Nanobody design against the copper chaperone PCu(A)C

Target, PCu(A)C from Alphaproteobacteria: MFTFTINEMEKVMYIIRNIFILLFFCSSLYAHDYENDSVFIDHPWMKIFENRGAGYFSLKNKSNQDIKIIAAKSNSIKSIEIHNIILENDVMKMRAVKDGITIPSGNTLEFKPKSYHLMFFGIEGMYHKDNMIDVQLIFENNMVIDVKFKVDDVKSSKHDHNH

Starting nanobody, numbered sequentially along the chain: QVQLQESGGGLVQAGGSLRLSCAASGRTSSLYAMGWFRKAPGKEREFVAAIELIQDVIYYADSVKGRFAFSRDNAKNTVYLQMNSLKPEDTAVYYCVAIVEDLYDDGKTKEYTYWGQGTQVTVSS

Structure prediction before any mutation:
Amino acid sequence: MFTFTINEMEKVMYIIRNIFILLFFCSSLYAHDYENDSVFIDHPWMKIFENRGAGYFSLKNKSNQDIKIIAAKSNSIKSIEIHNIILENDVMKMRAVKDGITIPSGNTLEFKPKSYHLMFFGIEGMYHKDNMIDVQLIFENNMVIDVKFKVDDVKSSKHDHNH
Amino acid sequence: QVQLQESGGGLVQAGGSLRLSCAASGRTSSLYAMGWFRKAPGKEREFVAAIELIQDVIYYADSVKGRFAFSRDNAKNTVYLQMNSLKPEDTAVYYCVAIVEDLYDDGKTKEYTYWGQGTQVTVSS
């Protein structure tokens, strides 16, 4: 007949608890959405080329009012602009969106390649894939949301000869 | 401050192919986009294809999709346009274009557009 002492059971329970706590903590580190009462922001990610980059995310307006994203800022990036690509009558235009973008109540705005995106100018420091860069998203109603953009790709002219 | 040199134009029969090249020189560290526009007699200048260099995405006009292929060599600041299945309607002067976006000390940016001299493409019936 096999039996455990009380001391051995306490050690096993302690180990199991610590493993569970560690697994929970690790799961938190990989969460890649951001939410408050007004918005849900999903999967902020970016590309880097030299000291410049492009940023993408999904922005849902959960509120019952229109909201407007007007700017973005970062301590690690000298200037951030909201850009769009517009194709009109076979004319491509690359445009900074100067007055921000209104997201109607309940709607989602996608920042994605070939559409709305953030342009990052003057990225300070060296980054590689899976690093995170802190960015503040700024709304017309003085709401500011801190997010981390996950670096997905880093390129430079010296290392990307196979383009 | 940016100079653009096109090459590869010429005369070709309908259904044929040409490859255009455009090399950028001068102040190229702030290059944001490079591409091609074309101007035919009696028509407005029209967009053909371009790359946005930071996103690494390529855009085509609907009239050339599936026939033209855009590529680049970042080390040489050079873009290429492979033009296949050419039609008489593709006859035009093809201009390389580059867009530079400079960042100033106050965090403001300014956009500049530079144009090449153009290269003639003629597609005969």

All structures and changes in binding described here are computed, and none has been checked by experiment.

1. The first mutant carries Ser30→Ala in CDR1 and Ile51→Gln in CDR2, and scores level with the parent, which is kept. Binder residue 30 hydrogen-bonds to the target's Arg52 through its backbone, which alanine does just as well. Neither side chain at binder position 51 makes lasting contact with the target.

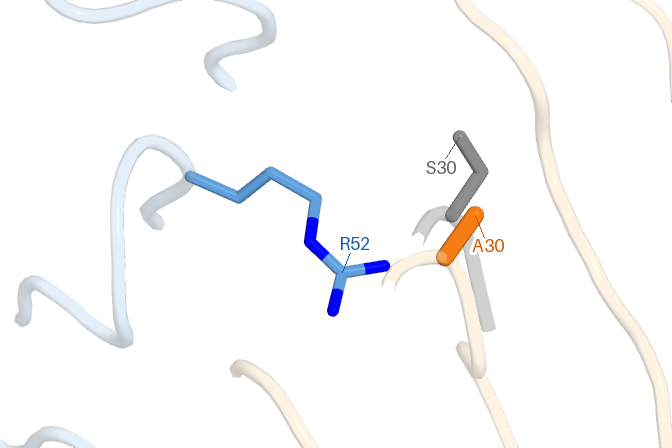
Ser30→Ala beside Arg52, with the old side chain in gray, the new one in orange and target residues in blue. In every panel, a dashed line is a polar contact in that particular model; the text counts only contacts that most of the models share.

2. With Tyr32→Thr in CDR1 and Ile99→Asn in CDR3, the modelled interface improves. Threonine gives up the tyrosine's hydrogen bond to target His83 and its contact with target Met119, but stays against target Met94, which Asn99 now reaches too. The nanobody repositions, gaining a salt bridge from its Glu111 to target Lys93. The benefit may lie in this new seating more than in either side chain. This mutant becomes the parent.

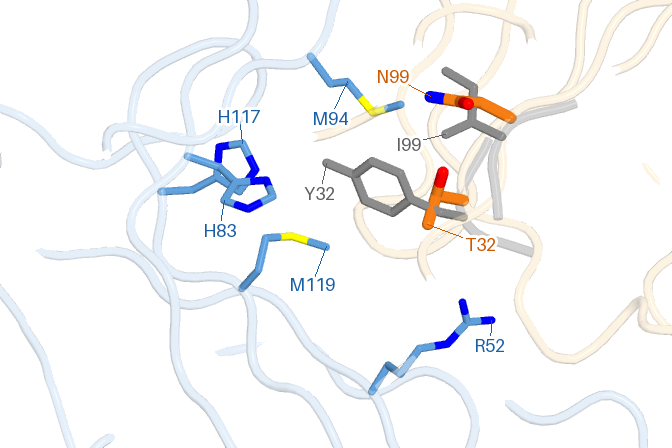
Tyr32→Thr and Ile99→Asn, with target Arg52, His83, Met94 and Met119.

3. Leu53→Tyr and Ile58→Phe in CDR2, together with Tyr104→Phe in CDR3, are disfavored by the calculation. Binder residue 53 loses a faint contact with target Phe49, residue 58 keeps its backbone hydrogen bond to target Lys114, and residue 104 stays clear of the target. The new rings find nothing to rest on, but these small changes do not explain the decline.

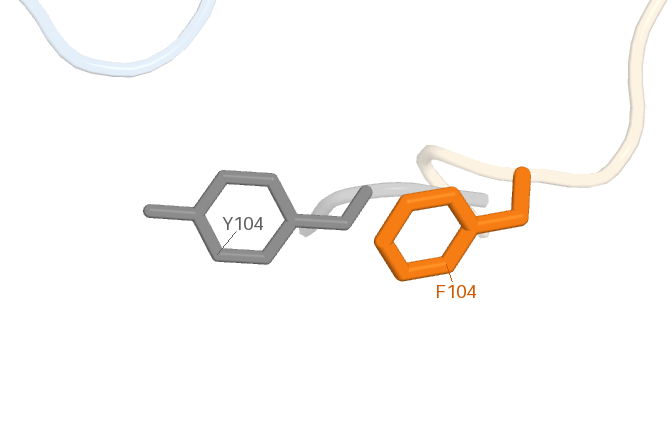
Tyr104→Phe, with the old binder overlaid on the new pose and no target residue near enough to draw.

4. A mutant combining Gln55→Glu in CDR2 with Asn99→Ser scores far below the parent. No reliable binding mode emerges, so only the old contacts can guide us. Binder Gln55 lies against target Ala54 and hydrogen-bonds to target Tyr56 and His117. Glutamate has the same shape, but its side chain cannot donate a hydrogen bond, and its charge is costly to bury. That is a plausible cause, though shortening Asn99 beside target Met94 may also contribute.

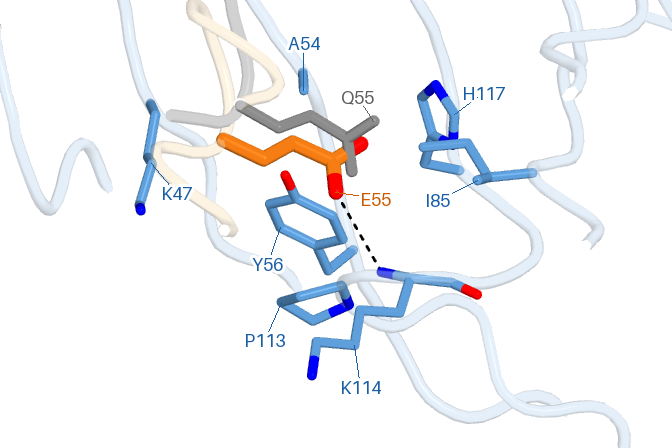
Gln55→Glu, with target Lys47, Ala54, Tyr56 and His117 among its neighbors.

5. Ile54→Gln in CDR2, with Tyr104→Trp and Asp106→Glu in CDR3, is predicted to bind much more weakly. Again the complex cannot be modelled with confidence. In the parent, binder Ile54 nestles against target Arg52, Gly53 and Met119, whereas binder residue 104 makes no lasting contact and residue 106 only grazes target Lys98. A polar amide replacing a well-placed hydrocarbon is therefore the likeliest problem.

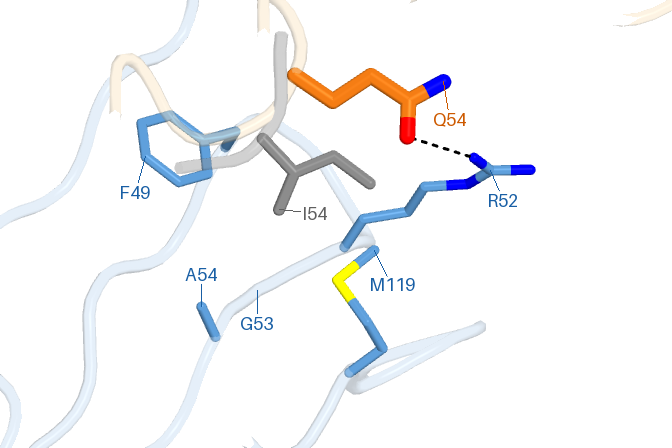
Ile54→Gln, with target Phe49, Arg52, Gly53, Ala54 and Met119.

6. The modelled interface deteriorates with Gly107→Val and Thr109→Phe, both in CDR3. Binder Phe109 lies against target Val91 and Met92, where threonine only brushed target Met94 and Arg95, and Val107 reaches nothing. Meanwhile binder Phe47 leaves target Val91, and binder Tyr112 loses its hydrogen bond to the backbone of target Met92. The new ring seems to displace existing interactions, so its added contact need not be a gain.

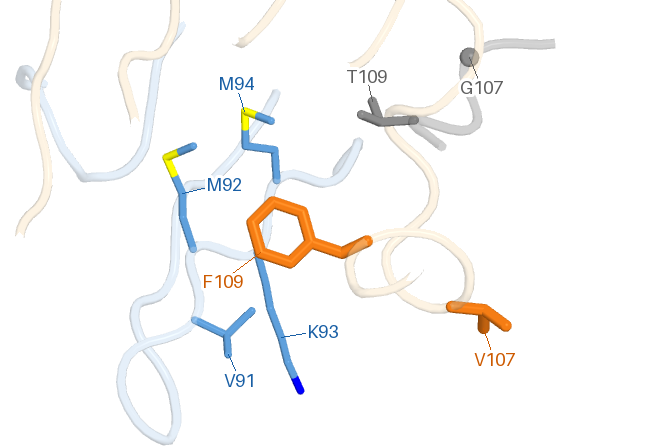
Thr109→Phe and Gly107→Val near target Val91, Met92, Lys93 and Met94, with the old binder overlaid on the new pose.

7. Leu53→Met, Ile58→Val and Gly107→Arg leave the prediction essentially unchanged, and the parent stays. Binder Met53 skims target Phe49 as leucine did, and Arg107 finds no partner. Backbone hydrogen bonds from binder residue 58 to target Lys114 and from binder Ser30 to target Arg52 drop out with no clear penalty. These positions appear tolerant of such swaps.

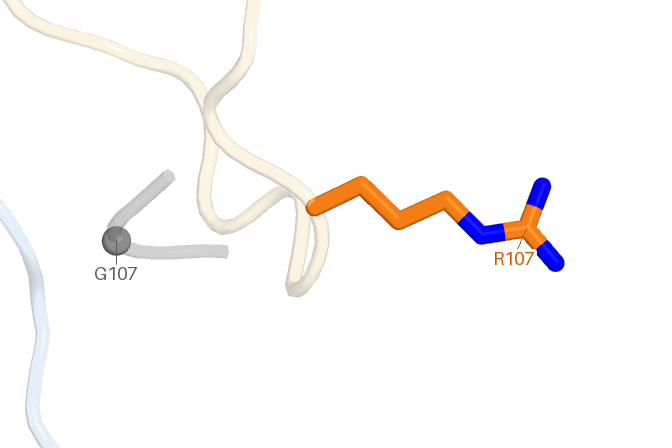
Gly107→Arg, with the old binder overlaid on the new pose and no target residue within drawing range.

8. Ala50→Ser in CDR2, with Thr109→Leu and Glu111→Asp in CDR3, scores below the parent. Binder residue 50 still just grazes target Met92. Aspartate, one carbon shorter than glutamate, loses the salt bridge to target Lys93, and binder Leu109 settles against that lysine and target Glu88. Trading an ion pair for a nonpolar group among charges may account for the loss.

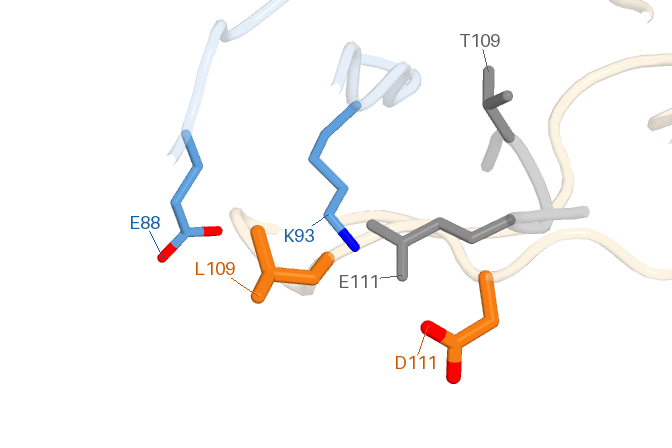
Thr109→Leu and Glu111→Asp near target Glu88 and Lys93, with the old binder overlaid on the new pose.

9. Thr32→Ala and Ala33→Met in CDR1, along with Ile58→Thr, are favored by the calculation. Binder residue 32 withdraws from target Met94 and only skims target Arg52, while the long, flexible Met33 reaches target Met92. Binder Thr58 preserves the backbone hydrogen bond to target Lys114. The methionine pairing is the most evident gain, although the swaps are not tested separately. All three pass into the new parent.

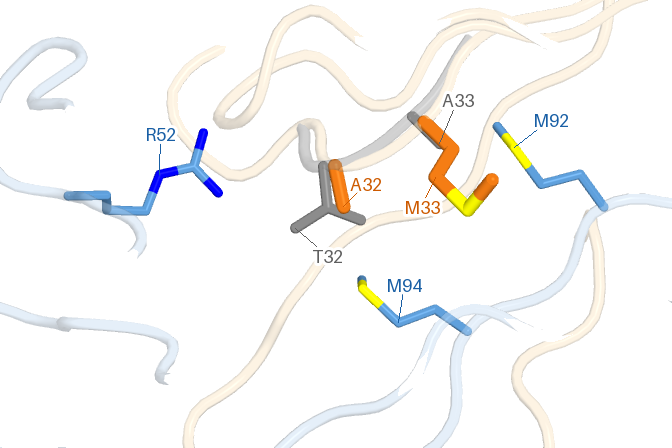
Thr32→Ala and Ala33→Met, with target Arg52, Met92 and Met94.

10. The mutant with Leu31→Ile in CDR1, Leu53→Val and Glu101→Tyr in CDR3 is predicted to bind more tightly. Binder Glu101 sat close to the like charge of target Glu81. Tyrosine removes that repulsion, lies against target His83, Met94 and Phe121, and hydrogen-bonds to target Arg52 and the backbone of target Met94 and Ala96. As the nanobody resettles, its Met33 also reaches target Ile85 and Lys93. Binder residues 31 and 53 end up without lasting contacts, so the tyrosine probably contributes most. This mutant is now the parent.

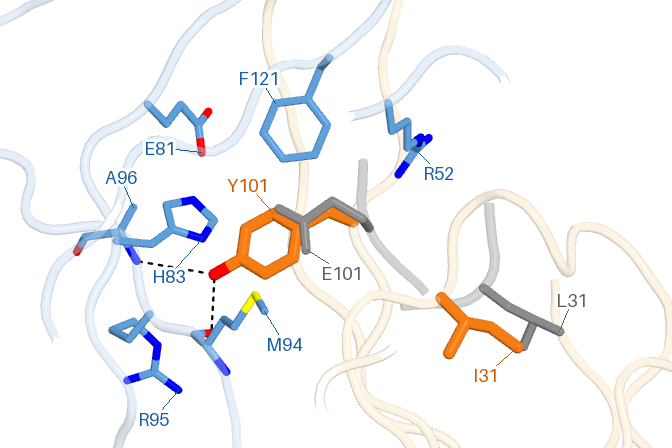
Glu101→Tyr and Leu31→Ile, with target Arg52, Glu81, His83, Met94, Ala96 and Phe121.

11. Met33→Ala with Asn99→Ser is disfavored. Binder Met33 spans target Ile85, Met92, Lys93 and Met94, but alanine only brushes the two methionines. Binder Asn99 touches target Lys93 and hydrogen-bonds to the backbone of target Met94, and serine does neither. The nanobody moves, and its Ser30 lets go of target Arg52. Both replacements appear too short for this stretch of target strand.

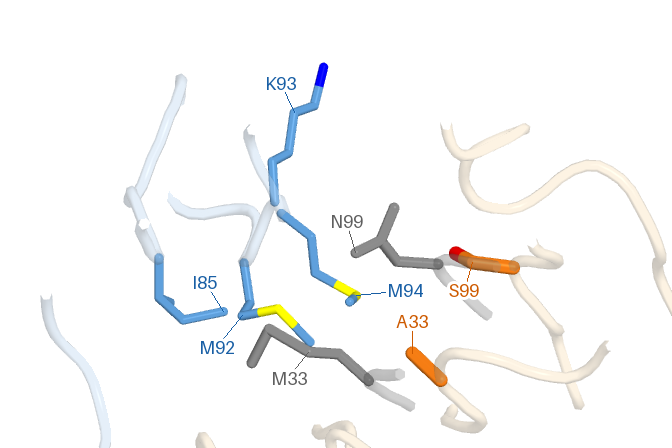
Met33→Ala and Asn99→Ser, facing target Ile85, Met92, Lys93 and Met94.

12. With Ile54→Thr and Tyr59→Asn in CDR2 and Gly107→Asp, the modelled interface deteriorates sharply. Binder Thr54, smaller and more polar than isoleucine, loses target Lys47, Phe49 and Arg52. Binder Asn59 gives up the tyrosine's contacts with target Ile85 and Lys114, though it meets target Leu87. Binder residue 107 keeps its backbone hydrogen bond to target Ser79. Thinner nonpolar contact at both CDR2 positions is a reasonable explanation.

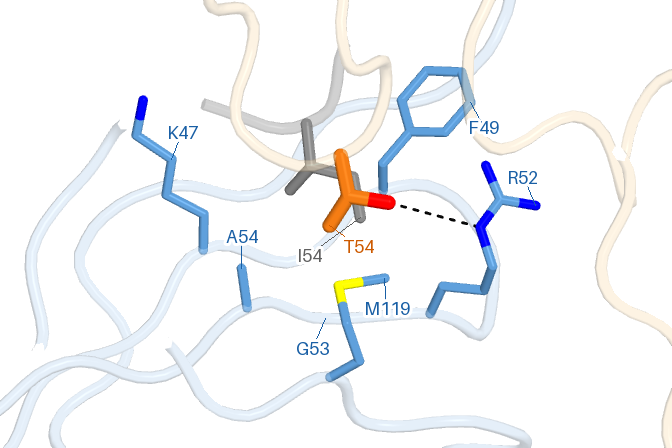
Ile54→Thr, with target Lys47, Phe49, Arg52, Gly53 and Met119.

13. Ile54→Val paired with Asn99→Ser scores far below the parent. Valine is only one carbon smaller, yet it no longer reaches target Lys47 or Phe49, and binder Ser99 again makes no lasting contact. Since valine is nonpolar, size may matter at binder position 54 as well as polarity, though its effect cannot be separated from that of the serine.

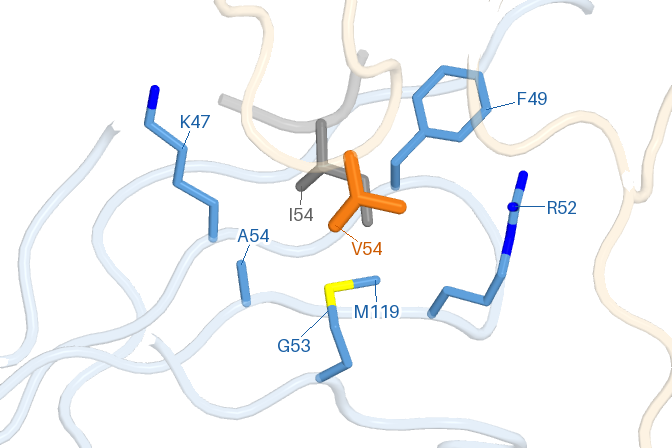
Ile54→Val, with target Lys47, Phe49, Arg52, Ala54 and Met119.

14. Ala32→Ser, Met33→Ala and Val57→Phe in CDR2 give a mutant predicted to bind far more weakly. Binder Ser32 makes only glancing contacts, and Ala33 retains just target Met94. Binder Phe57 adds target Ile85 to its contact with target Lys114, but the nanobody shifts and its framework Arg45 leaves target Asp90. Both mutants that remove Met33 fare worse, which supports a role for its long side chain without isolating it.

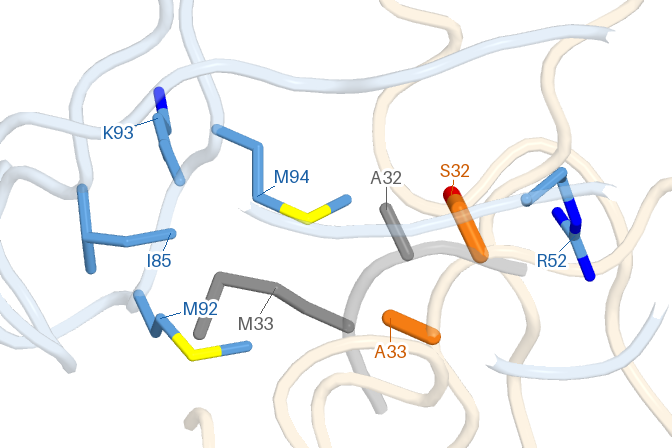
Met33→Ala and Ala32→Ser, with target Arg52, Ile85, Met92, Lys93 and Met94.

15. The calculation strongly disfavors Val97→Met with Leu103→Trp, both in CDR3. Binder Val97 rests on target Val91, whereas methionine makes only slight contact. Binder Trp103 stays on target Phe121 but exchanges target Lys78 for Gly122. Binder Ser30 and Arg45 also lose their respective holds on target Arg52 and Asp90. The larger side chains may fit poorly, although the contacts only partly explain so large a drop.

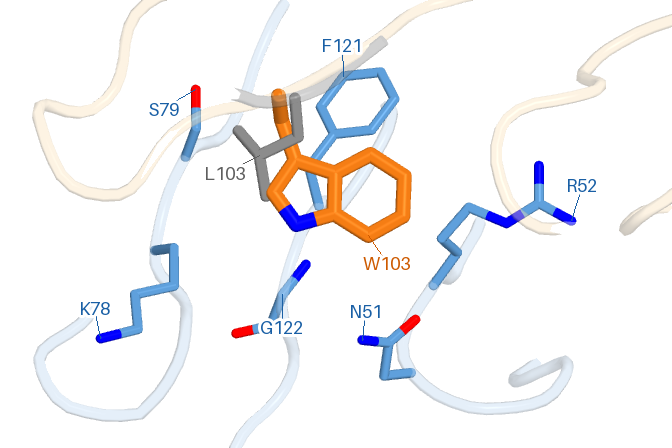
Leu103→Trp, with target Lys78, Ser79, Phe121 and Gly122 among the residues drawn.

16. Ile54→Leu, Tyr101→Pro and Leu103→Ser score about level with the parent, which is retained. Binder Leu54 keeps target Phe49 and Arg52. Binder Pro101 still lies against target His83 and Met94 but lacks the tyrosine's hydrogen bonds, and Ser103 leaves target Lys78 and Phe121 for a backbone hydrogen bond to target Lys98. In the altered pose, salt bridges from binder Asp56 to target Lys155 and from binder Asp102 to target Lys98 may offset the losses. Tyr101 is thus not indispensable, and proline likewise avoids the original charge repulsion.

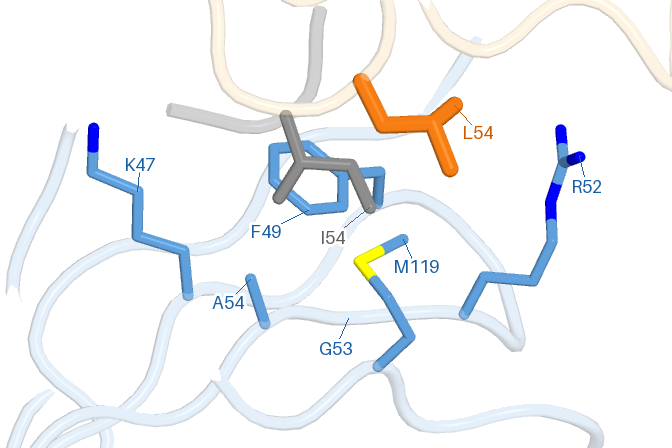
Ile54→Leu, with target Phe49, Arg52, Gly53 and Met119 among its neighbors.

The best design is mutant 10, which scores far above the starting nanobody and has a confidently modelled interface. It carries Leu31→Ile, Tyr32→Ala, Ala33→Met, Leu53→Val, Ile58→Thr, Ile99→Asn and Glu101→Tyr.

Final sequence: QVQLQESGGGLVQAGGSLRLSCAASGRTSSIAMMGWFRKAPGKEREFVAAIEVIQDVTYYADSVKGRFAFSRDNAKNTVYLQMNSLKPEDTAVYYCVANVYDLYDDGKTKEYTYWGQGTQVTVSS

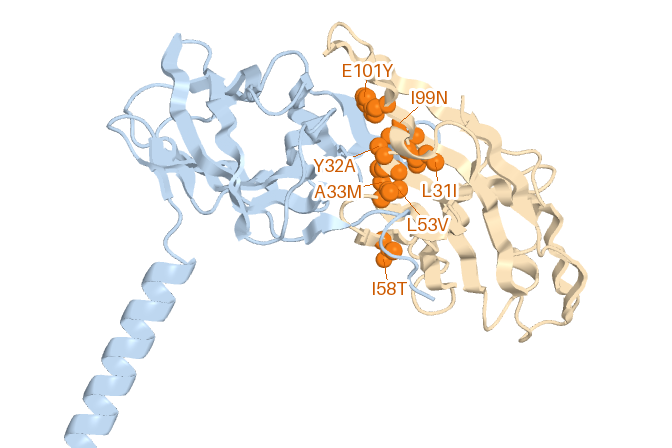
The final complex, with the target in pale blue, the binder in pale orange and side chains that differ from the start as orange spheres.

The predictions favor a binder that covers the target strand from Val91 to Met94 with nonpolar side chains and hydrogen-bonds to its backbone. On the binder, this means a long methionine at 33, a compact valine at 97 and an asparagine at 99, supported by Tyr59 and framework Phe47. Binder position 54 appears to need a nonpolar side chain as large as isoleucine or leucine, able to reach target Phe49 and Arg52. Beside it, the neutral amide of Gln55 suits target Tyr56. At binder position 101 the predictions favor an uncharged ring against target His83 and Met94, with tyrosine adding hydrogen bonds.

They argue against acidic residues at binder positions 55 and 101, smaller or polar ones at 54, shortening at 33 or 99, and added bulk at 97, 103 or 109. Every mutant combines several swaps, so each of these preferences is an inference, best supported where it recurs, as at binder positions 33, 54 and 99.